The starting design was a 76-residue minibinder directed at the bacterial addiction module toxin RelE.

Target sequence: MAKQIKWSLKAKNERSEILKYWYERNGNKNYSRKLSQELRETVRYISEHNYLGISTDEENVRVAVCGYYMLFYEIKEEVVEILAIWDNRRNPQDLRKK

Starting design: SRPRLSEEQLRQVLSNVAENYDVDDVPREFMSFFRGYVADMESQAEFERFKELLREAFAGQPELLEKLLRAAEAAR

Modelled complex:
């Protein structure tokens, strides 16, 4: 029933940068660990419920919301691929700089 | 049920785009989400409110605002 999850290189990098940002900003791992768990739970949910995300203009690309993050994902025959993570609160330029 | 962004979340997405991109470099992923989001709207009232949010967020970028309003009308 659940499809396999694949993370694109872009999405892996964005996930790592987001978790690193919160670790460095807070000086501890408490929030970054909580966020990592919430991302895993969201990803598990979309592996089981592929079409319940917010529609895009691409039939097989949808968006799942995890707090202030939007996970863009593509539904394929055997996998769901996480394409990108958007931070709805922070400036994308700040993420790249930091 | 179908998830939607809250109005606060939507303002944050729109403000983030307005702050970081202009008409020539708005991300393809945003435009894909944007068109799908508009196409999925259930009422004219929701659409009119969305256009108000666009005018607020992109007031400082009239070319990008016009592009987004045109794309929104086309996606309806």
């Amino acid at each position: 029933m659940a499809k396999q999850i694949k993370w694109s290189l872009k999405a892996k990098n964005e996930r790592s940068e987001i978790l690193k940002y919160w670790y460095e900003r807070n000086g501890n791992k408490n929030y970054s660990r909580k966020l990592s768990q919430e991302l895993r739970e969201t990803v598990r949910y979309i592996s089981e419920h592929n079409y319940l995300g917010i529609s895009t203009d691409e039939e097989n690309v949808r968006v799942a919301v995890c707090g202030y993050y939007m996970l863009f994902y593509e539904i394929k025959e055997e996998v769901v691929e996480i394409l990108a993570i958007w931070d709805n609160r922070r400036n994308p330029q700040d993420l790249r700089k930091k | 049920s179908r998830p939607r962004l809250s109005e606060e979340q939507l303002r944050q997405v729109l403000s983030n785009v307005a702050e970081n991109y202009d008409v020539d470099d708005v991300p393809r992923e945003f435009m894909s989400f944007f068109r799908g989001y508009v196409a999925d709207m259930e009422s004219q009232a929701e659409f009119e409110r969305f256009k108000e949010l666009l005018r607020e967020a992109f007031a400082g970028q009239p070319e990008l605002l016009e592009k987004l309003l045109r794309a929104a009308e086309a996606a309806r």

Both the structures and the binding outcomes described here were computed, and none was measured in an assay.

The binder met the target through two helices and nearby loops. Near its N terminus, P3 and L5 lay against target I54. Helix 1 ran past target Y68 and the loop from N88 to N91. Binder P27 and F30 rested on target W86, while F33 in helix 2 sat against a hydrophobic patch formed by target I54, M70 and F72. Salt bridges joined binder E29 to target K10 and binder R35 to target D57.

Each trial was built on, and compared with, the best design up to that point, called the reference. Substitutions always refer to the binder.

## Trial 1: S32->A

S32, in helix 2, made two hydrogen bonds with target D57, one of them between the backbones. The binder with S32->A was predicted to bind less avidly than the reference, and the substitution was dropped. The variant could not be placed on the target with confidence. Alanine lacks the hydroxyl of serine and offers little packing surface in return, which may account for the loss.

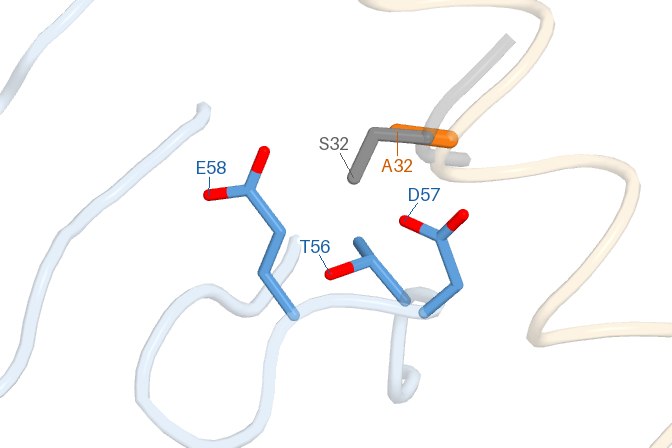
S32->A beside target T56, D57 and E58, with the old side chain gray, the new one orange and target residues blue, as in all close-ups. Throughout, dashed lines are the polar contacts of just the one model drawn; a bond that most other predictions lack is treated as absent in the text.

## Trial 2: Q12->R and E29->L

Q12, in helix 1, lay against target Y68 and N88. E29, in helix 2, paired with target K10 and touched target F72. With both substitutions made, the binder was expected to bind worse, and neither was kept. No reliable binding geometry emerged. Leucine cannot form the salt bridge, a plausible cause, although this trial could not separate the two changes.

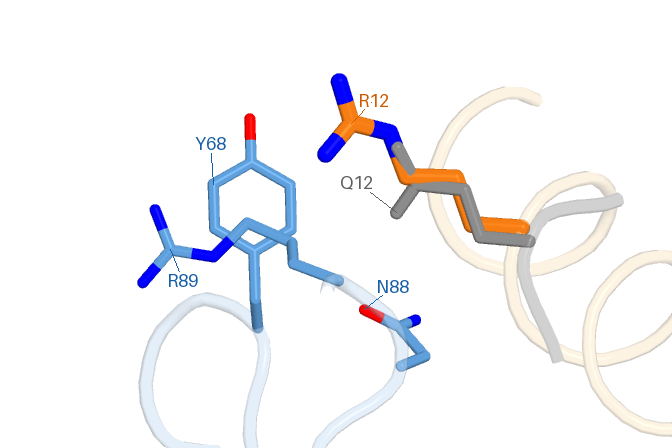
Q12->R with target Y68, N88 and R89.

## Trial 3: N20->D and R35->K

N20, in helix 1, hydrogen-bonded to target N91, and R35, in helix 2, lay along target D57 and formed a salt bridge with it. The double variant showed reduced predicted binding and was set aside. Its position on the target was uncertain. Aspartate gives up the hydrogen-bond donor of asparagine, and lysine keeps the charge of arginine but lacks its broad guanidinium group, so either change could have mattered.

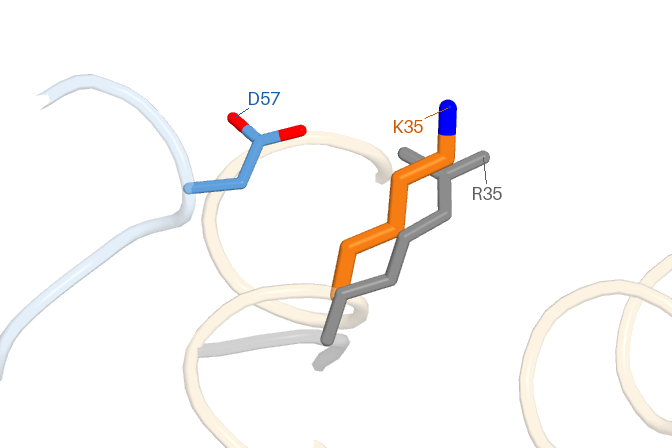
R35->K next to target D57.

## Trial 4: N16->K and E19->A

Both positions were in helix 1, where N16 hydrogen-bonded to the backbone of target R90 and E19 had no persistent contact. The modelled complex with this variant bound more tightly, and the variant became the reference. K16 lay against target W86 and N88, while A19 just grazed target Q93. The long aliphatic stem of lysine suits an aromatic surface and may have outweighed the lost hydrogen bond, but removal of the glutamate could also have helped.

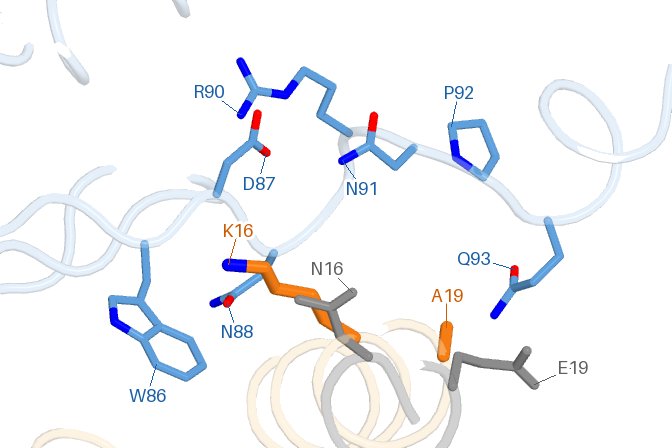
N16->K and E19->A alongside target W86, D87, N88 and R90 to Q93.

## Trial 5: Q12->R

In the new reference, Q12 rested against target Y68. Carrying Q12->R, the binder formed a weaker predicted interaction, so glutamine was retained. R12 touched target Y68 and N88, and binder K16 gained a hydrogen bond to the backbone of target D87. These added contacts did not explain the decline. The arginine had no acidic partner in this model, so its charge may have gone uncompensated.

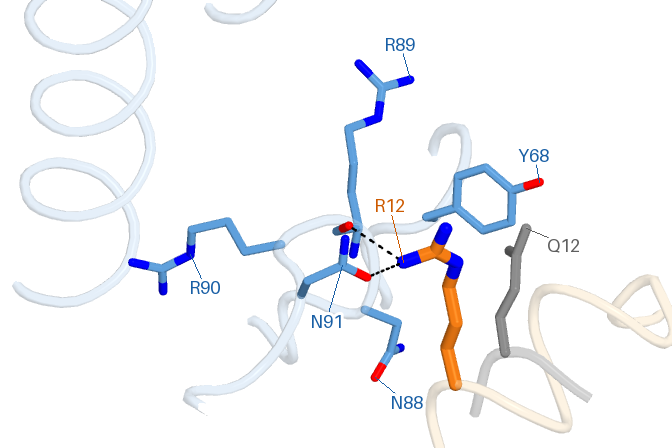
Q12->R near target Y68 and N88 to N91.

## Trial 6: P3->S and L5->F

In the N-terminal loop, P3 lay across target L52, G53 and I54, and L5 also touched I54. The binder with P3->S and L5->F was expected to bind far less avidly than the reference and was discarded. No dependable arrangement of the complex was found. Serine may have loosened the loop and removed nonpolar contact, or phenylalanine may have been too bulky beside target I54.

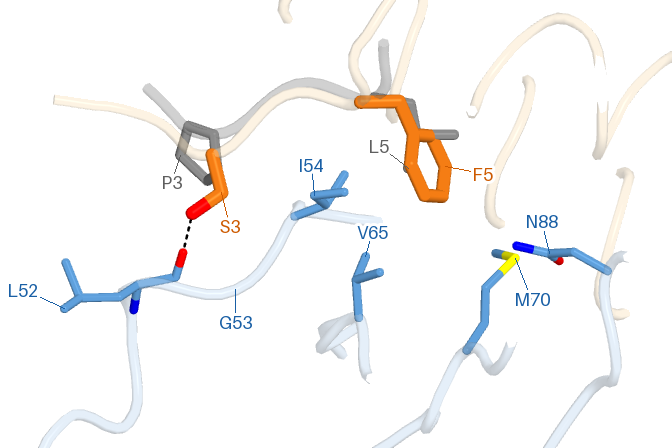
P3->S and L5->F with target L52, G53, I54, V65, M70 and N88.

## Trial 7: E29->Y and F30->N

At the start of helix 2, E29 engaged target K10 and F72, and F30 leaned on target W86. Making both substitutions was predicted to leave binding much worse, and the reference stood. The variant had no well-defined placement. It had lost both a charge pair and an aromatic contact, and either loss might have been responsible.

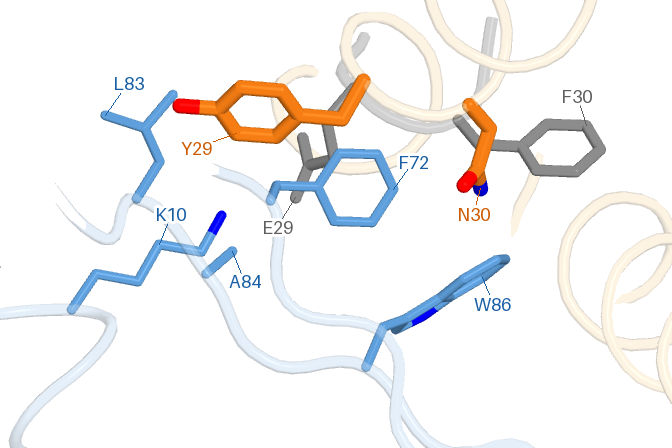
E29->Y and F30->N facing target K10, F72, L83, A84 and W86.

## Trial 8: F33->W

F33 sat in the middle of helix 2 against target I54, M70 and F72. The F33->W variant showed greatly reduced predicted binding and was not kept. The modelling did not settle on a complex. Tryptophan is also aromatic, but it is larger and carries a polar NH, which suggested that this hydrophobic site closely matched the size and character of phenylalanine.

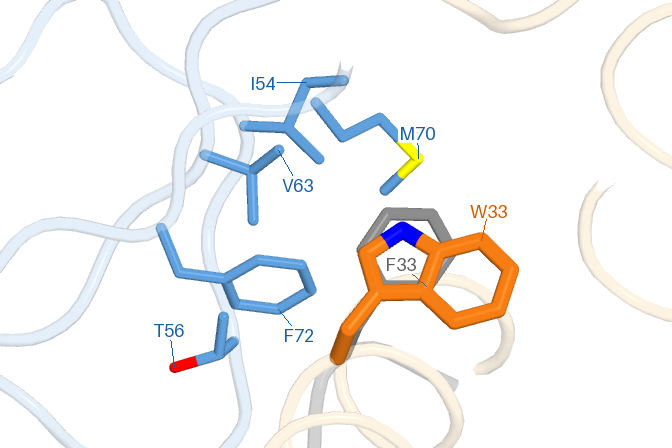
F33->W among target I54, T56, V63, M70 and F72.

## Trial 9: G36->V

G36, about one turn further along helix 2, made only faint contact with target S55, T56 and D57. The complex with G36->V was computed to bind far less tightly than the reference, so glycine stayed. The binder could no longer be positioned reliably. Glycine probably let the helix approach this target loop closely, leaving no room for a branched side chain. A sparsely contacting residue can therefore still matter.

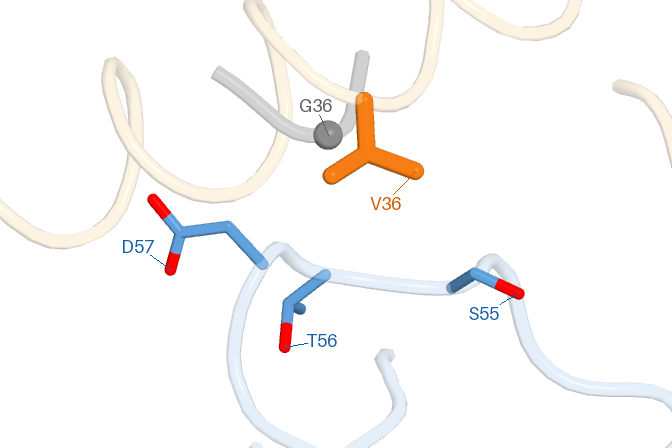
G36->V opposite target S55, T56 and D57.

## Trial 10: A19->V and F33->Y

A19, in helix 1, brushed target Q93, while F33 occupied the patch of target I54, M70 and F72. Carrying both substitutions, the binder formed a much weaker predicted interaction, and both were dropped. Its location on the target was unresolved. A tyrosine hydroxyl would add bulk and polarity to a nonpolar site, consistent with the tryptophan result, although a contribution from valine could not be excluded.

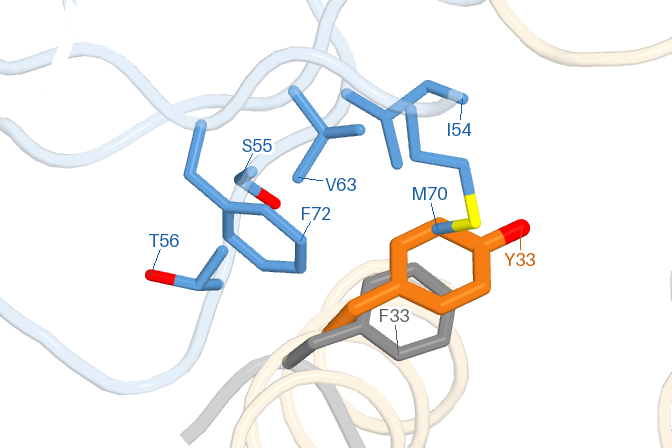
F33->Y with target I54, S55, T56, V63, M70 and F72.

## Trial 11: Y37->T

Y37, in helix 2, lightly touched target I54 and S55 in the reference. The binder with Y37->T was predicted to bind less avidly, and tyrosine was retained. T37 made no lasting contact with the target. The ring may have helped to cover the edge of the hydrophobic patch, and the shorter, branched threonine is also less suited to a helix.

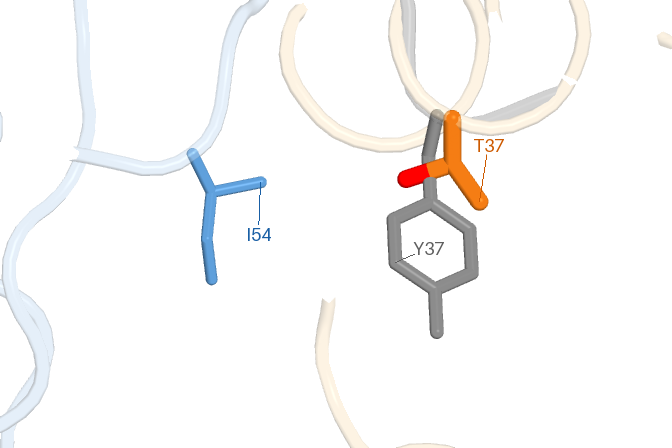
Y37->T near target I54.

## Trial 12: Q9->L and D40->N

Q9, in helix 1, only skimmed target V65 and G67, and D40, in helix 2, hydrogen-bonded to target S55. With these two substitutions the binder was expected to bind better, and both were carried forward.

L9 settled against target Y68 and N88, whereas N40 kept only a glancing contact with S55. Elsewhere, binder L5 reached target M70 and binder E8 hydrogen-bonded to target Y68. Binder V17 and P27 lost contact with target W86, as did binder E29 with target F72. Nonpolar packing by leucine was a plausible source of the gain, but it was not tested separately.

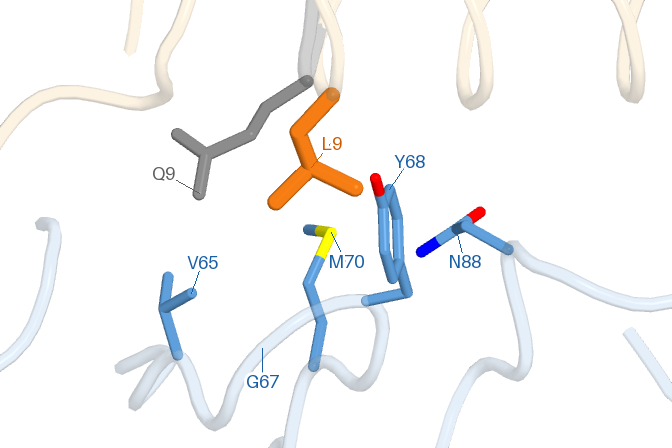
Q9->L among target V65, G67, Y68, M70 and N88.

## Trial 13: S32->I and Q61->R

S32 still made its two hydrogen bonds with target D57, while Q61 lay in a loop with no regular target contact. This variant showed improved predicted binding and became the reference.

I32 kept the backbone hydrogen bond and fitted against target T56, D57, E58 and F72, whereas R61 stayed clear of the target. Binder K16 and P27 regained contact with target W86, and binder E29 with target F72. Isoleucine probably repaid the lost hydroxyl with packing that alanine had been too small to supply, although an indirect effect of R61 remained possible.

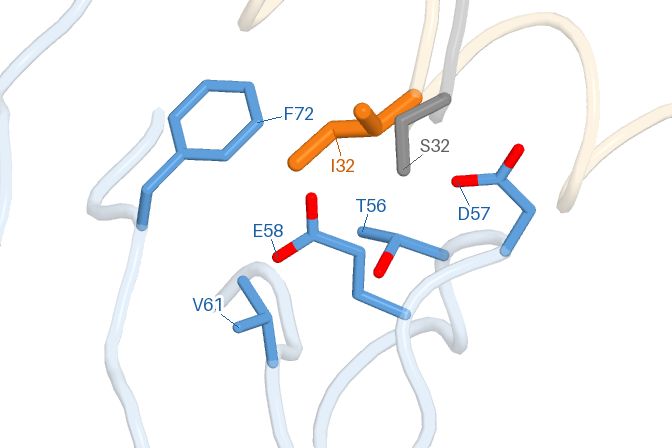
S32->I against target T56, D57, E58, V61 and F72.

## Trial 14: E29->L

E29 now touched target F72 and W86 as well as forming its salt bridge with target K10. The modelled complex with E29->L bound far less tightly than the reference, and glutamate was kept. No trustworthy binding mode was obtained. This trial isolated position 29 and suggested that a nonpolar side chain, even beside two aromatic rings, could not replace the charge pair.

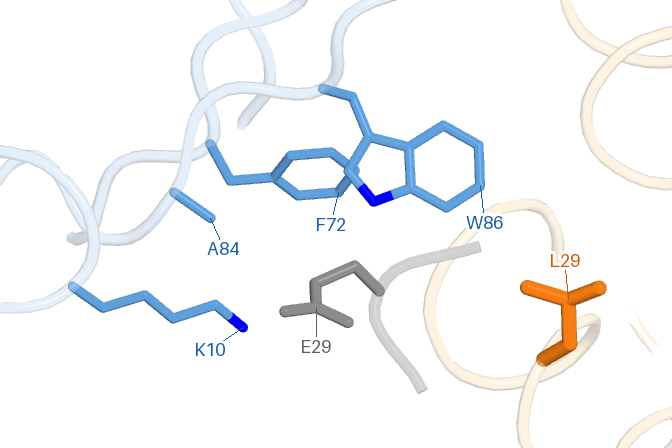
E29->L with target K10, F72, A84 and W86, the variant being superposed on the earlier design's pose.

## Trial 15: P27->I and I32->K

P27, in the loop before helix 2, rested on target W86. I32 contacted target T56, D57, E58 and F72 and held the backbone hydrogen bond to D57. Carrying both substitutions, the binder formed a far weaker predicted interaction, and neither was adopted. The complex could not be modelled confidently. Lysine might have seemed suited to the two acidic neighbors, but it may have packed less well than isoleucine, or losing the proline may have disturbed the loop.

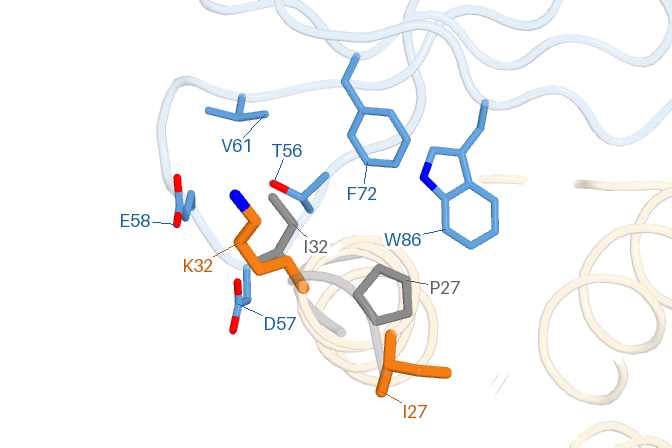
I32->K and P27->I with target T56, D57, E58, V61, F72 and W86, the variant being superposed on the earlier design's pose.

## Trial 16: Q12->R

Q12 still lay against target Y68, in a reference that had acquired L9, I32, N40 and R61 since trial 5. The binder with Q12->R was predicted to bind more avidly and became the reference.

R12 lay against target Y68 and D94, formed a salt bridge with D94 and hydrogen-bonded to the backbone of target N88. Its own backbone bonded to target N91. Binder E8 also gained packing with target Y68, and binder N40 a hydrogen bond to target S55. The arginine now had the acidic partner it had lacked in trial 5, which probably explained the reversal. Which intervening substitution allowed this was not established.

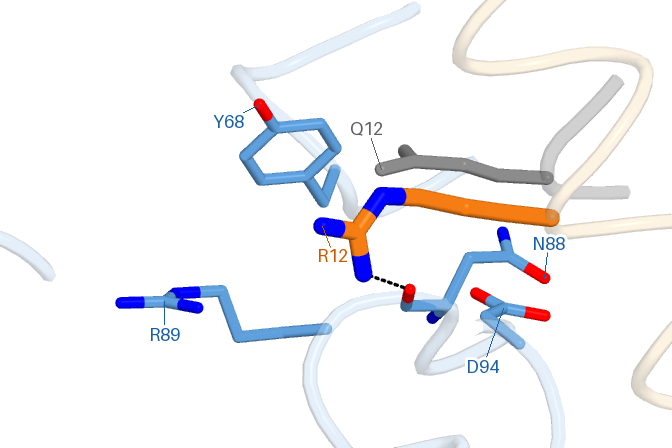
Q12->R with target Y68, N88, R89 and D94.

## Trial 17: R4->A and E29->L

R4, in the N-terminal loop, made marginal contact with target I54, and E29 remained engaged with target K10, F72 and W86. With both substitutions made, binding was predicted to be much worse, and the reference was unchanged. The variant's placement was again uncertain. E29->L alone had caused a large predicted loss in trial 14, so the missing salt bridge was the likely cause, and the effect of R4->A remained unknown.

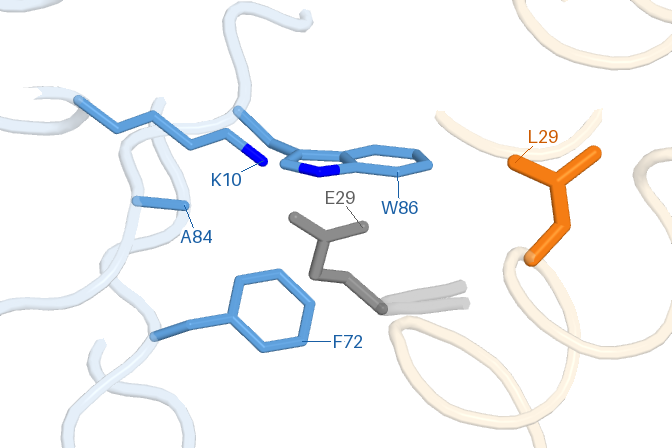
E29->L beside target K10, F72, A84 and W86, with the variant overlaid on the earlier design's pose.

## The final design

The best design overall came from trial 16 and carried Q9->L, Q12->R, N16->K, E19->A, S32->I, D40->N and Q61->R. It was predicted to bind far better than the starting design, with a confidently modelled interface.

Final design: SRPRLSEELLRRVLSKVAANYDVDDVPREFMIFFRGYVANMESQAEFERFKELLREAFAGRPELLEKLLRAAEAAR

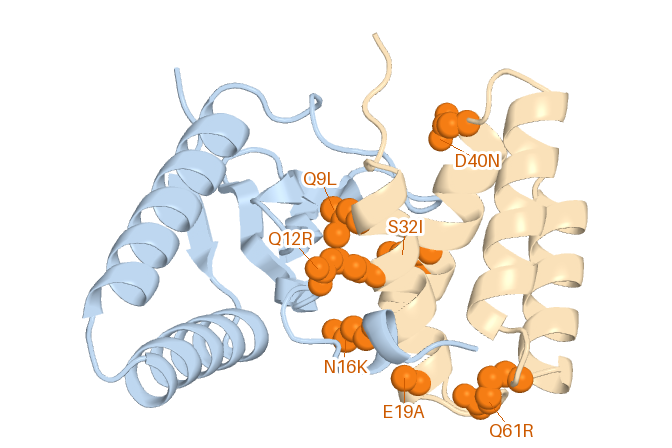
The whole final complex, with the target pale blue, the binder pale orange and the side chains that differ from the start as orange spheres.

## What the target wants from a binder

The predictions favored a closely fitted hydrophobic center, with binder F33 on target I54, M70 and F72 and glycine at binder position 36 beside the target loop. Around it, the best design kept P3 and L5 on target I54, retained Y37, and covered target W86 with K16, V17, P27 and F30. Aliphatic side chains at binder positions 9 and 32 accompanied predicted gains, though each arrived with a second substitution.

The predictions also favored charges with definite partners. Binder E29 paired with target K10 had the strongest support, and the final model also joined binder R35 to target D57 and binder R28 to target E58. Arginine at binder position 12 was favored only in the design where it reached target D94.

The changes to avoid, by these predictions, were removing the acid at binder position 29, enlarging the ring at 33, adding bulk at 36, and shortening the side chain at 32 or 37. Paired changes involving P3 and L5, N20 and R35, P27 or F30 were also disfavored, although the individual effects were not resolved.